# Fitting a minibinder to a Burkholderiaceae transcriptional regulator

How does a small protein cover an oily surface that is interspersed with negative charge? That was the problem at this site on a Burkholderiaceae transcriptional regulator, where helices rich in leucine and alanine also carried glutamates, and an acidic loop lay alongside.

The target sequence: MTVDAGHDEARGGEPPEGEGEDGLDPVIVAVLGCLRDALSETPGRAWSLAKLSKRSQVPMSTLRRTLTELDAAGITKTELNEEGIGHAALTEEGIVLSEALFGGQG

The starting minibinder, 73 residues long: PEEEIRALERALGEKPTAAEFRRYVFATSELQRRYPDPEYRRRAQSLARRFFALRLRAVREERRRRESGEAAQ

Predicted structure:
């Protein structure tokens, strides 16, 4: 069976060869990095989705989809506050994962 | 230490459950803390990335199956 999409996948090879092999999207890395920044800058206070979108430079629609997947994976928790404004933070598991991924200097 | 690494490498060959994934995330973090050797840190980081990628794939497949099953019913 010949997979024609192989050329298109190769064309999307903007990621470095070594890092692309682990299969993590740059969007996920950007969102996790931003959530790590939030933990460091405002411990105990989750950032709004609007702030996360602006700081990560990830569009809101993409951010919402990404957080839905990360929530399902148990890495983040996305909630509405009393005003109905969404916010997200790393879970305990998410904090440990981010340290394991990026090195524990956090 | 070799036993922990072998266990994690063996687990990488199988799709982990959500509970197993959580265990493996903590194990890779612990390996980096216990063994400052840069080579062990690099291997643990690579394992963490691979487990995370497998977990995300499982989450995406489960969602796709639910959406497909609902549409097919």

All structures and binding effects here were computed, and would need confirming by experiment. Each variant was made from, and compared with, the best design so far, which I'll call the reference. Residues belong to the binder unless I assign them to the target.

## The contact faces of helices 2 and 3

The first variant carried F21→K, in helix 2, and was predicted to bind more weakly than the starting design. The phenylalanine had rested against target I75 and E93, whereas lysine found no lasting partner. A flexible, charged chain was probably a poor substitute for the ring, so F21 stayed.

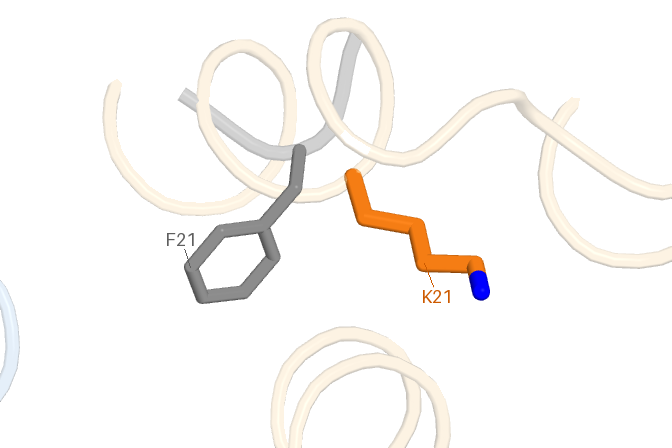
F21→K, with the old binder overlaid on the new pose: old side chain gray, new one orange, and no target residue (blue in other close-ups) near enough to draw. In every panel, a dashed line is a polar contact in that particular model; the description keeps to bonds found in a majority of the models.

Introduced into helix 3, R49→H left predicted affinity about the same. Arginine had touched target D22 and L24, forming a salt bridge with the aspartate. Histidine lost the bridge but kept both neighbours and reached target L101, as did binder Q45. Those gains may have offset the loss. The reference was unchanged.

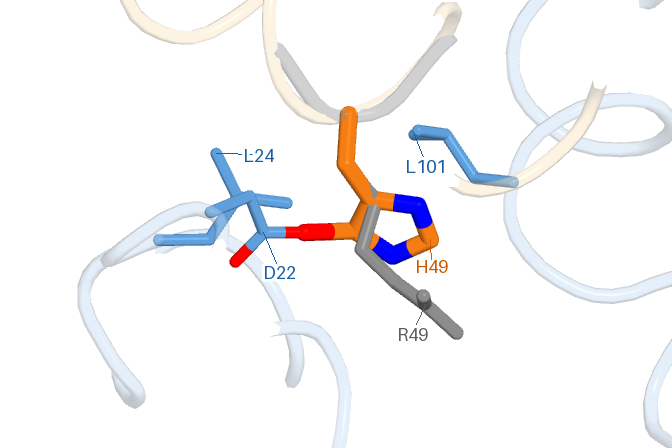
R49→H beside target D22, L24 and L101.

For R55→A, also in helix 3, the computed verdict was much weaker binding. Arginine had hydrogen-bonded to the backbone of target A72 and leaned on target A73. Alanine, presumably too short, did neither, and binder F21 lost its packing too. New contacts elsewhere did not compensate, and R55 was retained.

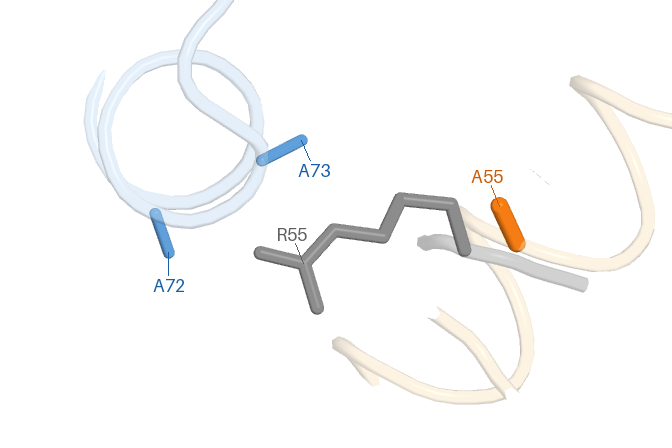
R55→A with target A72 and A73.

Next door, L56→A: predicted binding deteriorated sharply against the reference. Leucine had met target I28, while alanine held on to nothing, and binder F52 also parted from target L101. Trimming the side chain likely left a gap in the hydrophobic packing. The leucine stayed.

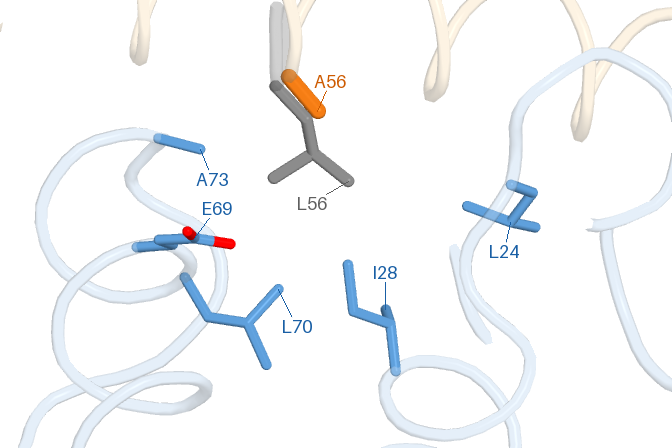
L56→A among target L24, I28, E69, L70 and A73.

The modelled interaction of the V59→L variant gained strength over the reference. Valine, further along helix 3, had touched target E69, A72 and A73; leucine kept only the last. Elsewhere, S29 met target A100, Q45 met target L101, and S46 hydrogen-bonded to target D22, although F21 lost packing. The longer side chain may have shifted how the whole binder sat. This variant became the reference.

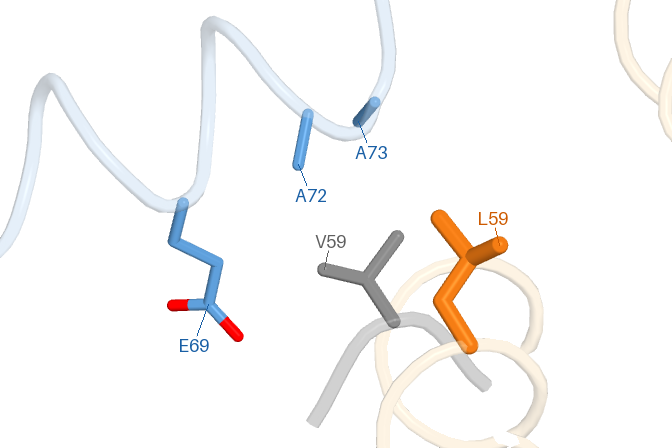
V59→L with target E69, A72 and A73.

## Along helix 3 and around the rim

A44→K and R63→Y, both in helix 3, were evaluated together, and this binder was expected to bind far more weakly. A44 had only grazed target A100, and R63 had lacked a regular partner. The variant could not be placed reliably on the target, so contacts could not explain the result or single out either mutation. Both were dropped.

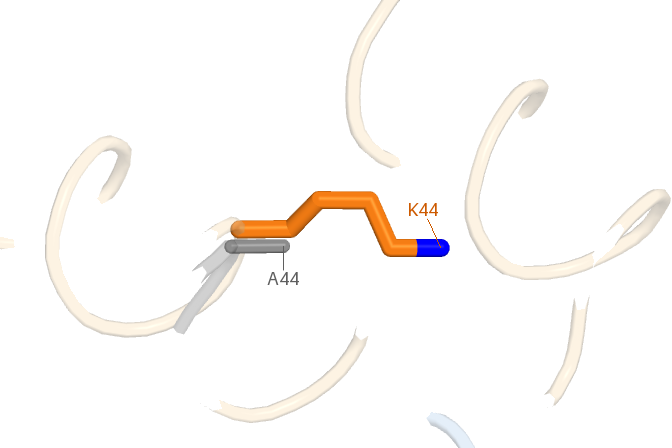
A44→K, with no target residue close enough to show.

Introduced together, Q32→T in helix 2 and Q45→M in helix 3 severely compromised predicted affinity. Threonine lost the glutamine's hydrogen bond to the backbone of target A100. Methionine gave up packing against target L101 and merely brushed target A100 and G103. Binder S29, S46 and A48 also lost contacts, suggesting that this end of the interface had loosened. Neither mutation was kept.

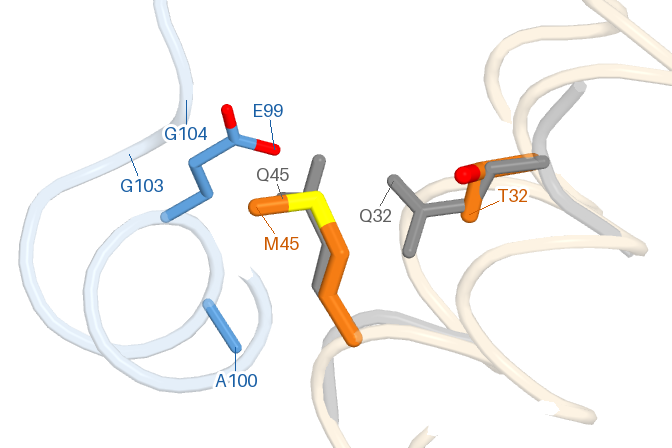
Q32→T and Q45→M near target E99, A100, G103 and G104, with the old binder overlaid on the new pose.

The verdict on R63→E was roughly steady predicted binding. Neither arginine nor glutamate engaged the target consistently, which probably explained why reversing the charge mattered so little. That did not establish whether the earlier tyrosine had been harmless. The reference kept R63.

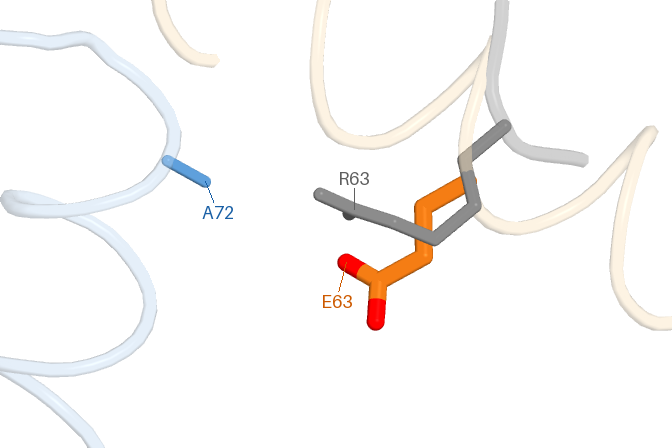
R63→E with target A72.

With L59→F, computed binding fell below the reference. The ring touched target A72 as well as A73, but binder L56 lost its contact with target E69. A rigid aromatic group may have been too bulky to let its neighbours settle, and L59 remained.

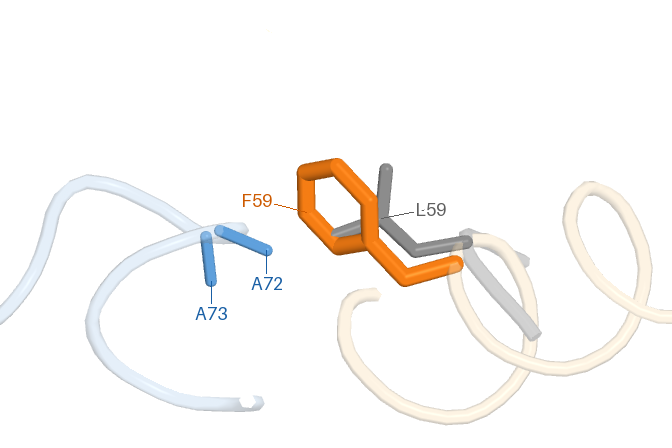
L59→F beside target A72 and A73.

## Helix 2 against the target's last helix

The interaction made by the variant with V25→I and S29→V was predicted to be stronger. Isoleucine preserved the contacts with target V96 and L97. At position 29, valine kept serine's partner, target A100, and added target E99. Extra nonpolar bulk plausibly fitted this helical surface more closely, though neither mutation was tested alone. Both entered the reference.

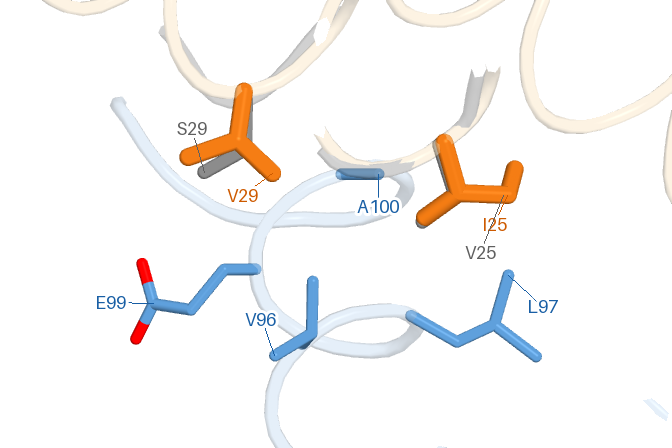
V25→I and S29→V facing target V96, L97, E99 and A100.

Evaluated next were Q32→M and, in helix 3, R41→Q; this binder was predicted to bind more weakly. Methionine lay against target A100 but could not donate glutamine's hydrogen bond to its backbone. Position 41 only skimmed the target's tail, before and after. The missing bond was a plausible cause, but the pairing left that unproven, and both were set aside.

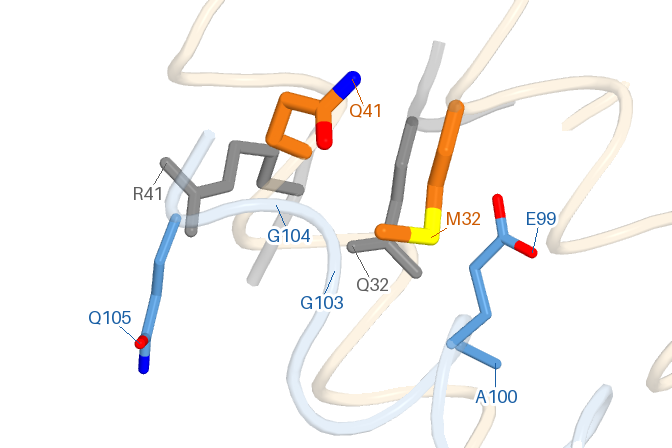
Q32→M and R41→Q with target E99, A100, G103, G104 and Q105.

Placed in helix 2, F21→M and Q32→K greatly reduced expected affinity. Methionine lost the ring's faint contact with target I75 and L97. Lysine hydrogen-bonded to the backbone of target E99 as well as A100, yet I25 slipped off target V96 and V29 off target E99. Added hydrogen bonding was evidently not enough, and the reference stood.

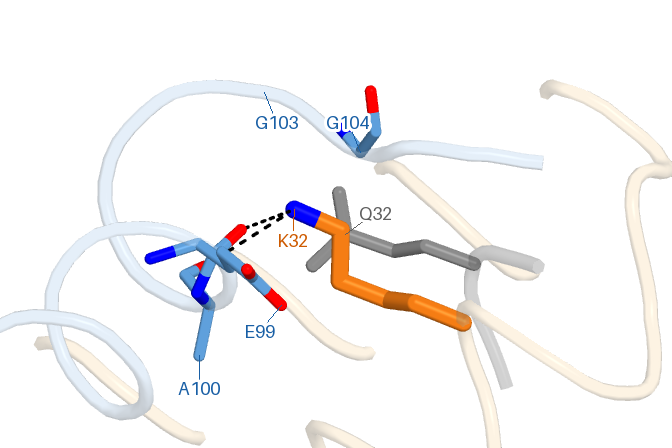
Q32→K near target E99, A100, G103 and G104.

For F26→Q, the computed binding verdict was little change. Phenylalanine and glutamine alike only brushed target V96, so the ring apparently contributed little at this spot on helix 2. The mutation was not carried forward.

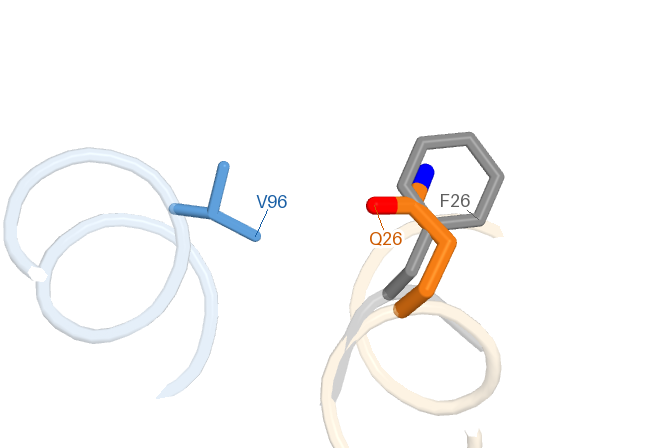
F26→Q beside target V96.

## The hydrophobic centre and its flanks

K15→L in a loop, with F52→L in helix 3: predicted binding improved over the reference. Position 15 had no persistent target contact in either form. F52 had touched target L24, L70, I75 and L97; leucine retained target L24 and L97, and binder F21 now settled against the latter. A smaller side chain might have eased the fit, but the contacts did not clearly explain the gain or assign it to either mutation. Both joined the reference.

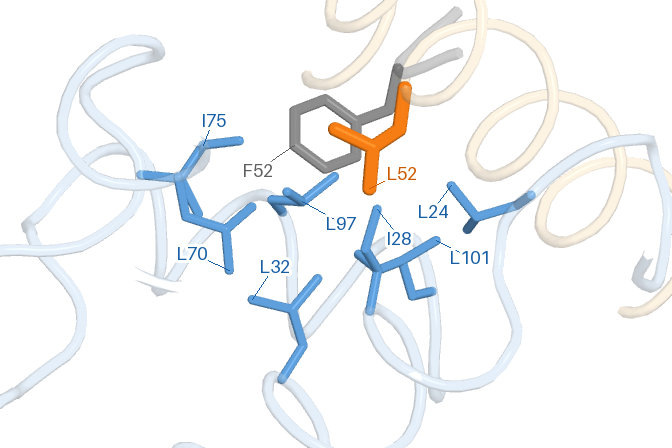
F52→L among target L24, I28, L32, L70, I75, L97 and L101.

On this new background, the modelled interaction of the L59→F variant lost strength. The ring exchanged target A73 for A72, while a salt bridge appeared between R50 and target D22. As before, phenylalanine seemed to suit this alanine patch less well than leucine, which stayed.

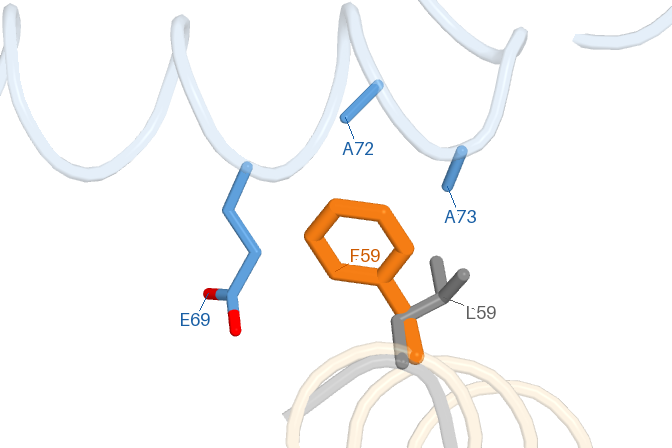
L59→F with target E69, A72 and A73.

I25→L in helix 2 was evaluated with R60→I in helix 3, and predicted binding was weaker. Leucine held target L97 but lost target V96. Isoleucine still touched target E69 but could not reproduce arginine's salt bridge. Either altered branching or lost charge pairing could have been responsible, and neither mutation was adopted.

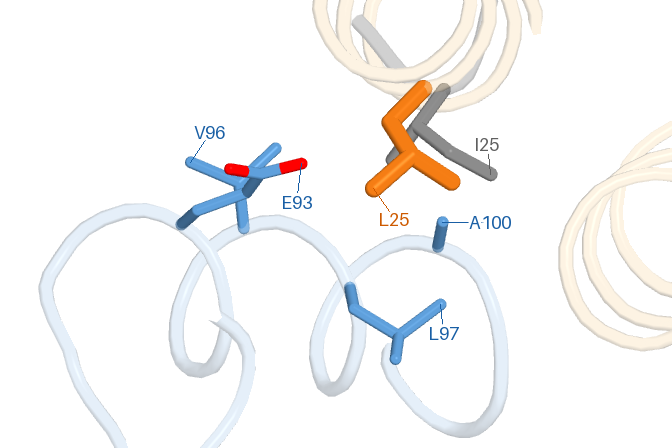
I25→L near target E93, V96, L97 and A100.

Introduced side by side in helix 2, F21→T and R22→A gave a far lower predicted affinity. Threonine lost the ring's packing against target L97, and alanine replaced a salt bridge to target E93 with a glancing touch. I25 also left target V96. Removing nonpolar and ionic contacts together probably loosened this helix's hold, and both mutations were discarded.

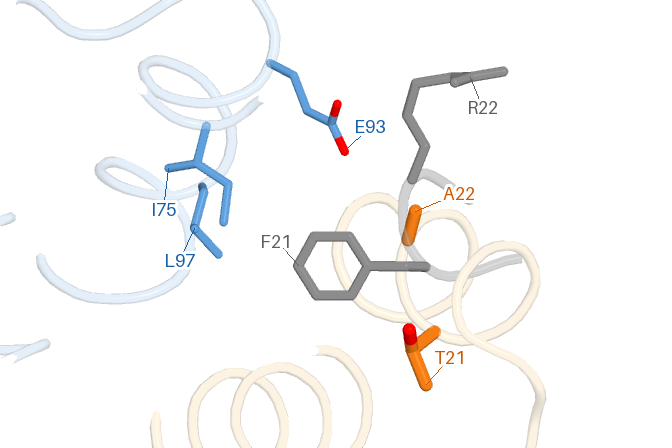
F21→T and R22→A with target I75, E93 and L97.

## The interface as a whole

The best design overall carried K15→L, V25→I, S29→V, F52→L and V59→L. It was predicted to bind far better than the start, with a confidently modelled interface.

Its sequence: PEEEIRALERALGELPTAAEFRRYIFATVELQRRYPDPEYRRRAQSLARRFLALRLRALREERRRRESGEAAQ

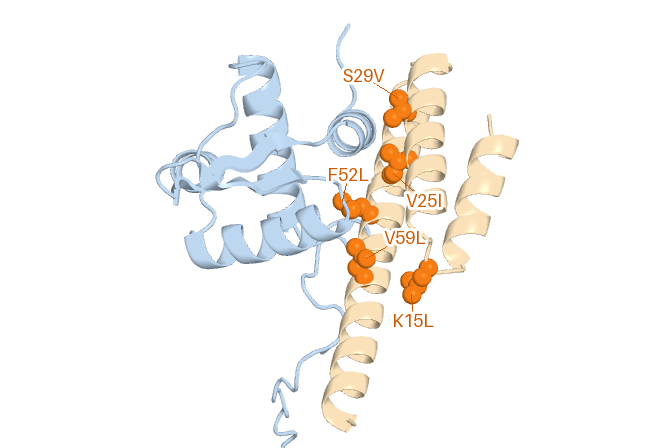
The final complex, with the target pale blue, the binder pale orange, and side chains that differ from the start as orange spheres.

So what did this target want? The predictions favored a largely aliphatic face: I25 and V29 along the target's V96 to A100 stretch, L52 against target L24 and L97, L56 on target I28, and L59 on target A73. Fit seemed to matter more than bulk, since leucine outperformed both valine and phenylalanine at position 59. At position 21, they favored keeping the aromatic ring.

Around that face, the favored design paired R22, R49 and R60 with target E93, E21/D22 and E69, respectively, and used Q32 to hydrogen-bond to the target backbone. Evidence for positions 22, 25, 29, 32, 52 and 60 came only from paired mutations, while histidine at 49, glutamine at 26 and glutamate at 63 were tolerated. The predictions argued against lysine at 21, phenylalanine at 59 and, most strongly among single mutations, cutting R55 or L56 back to alanine.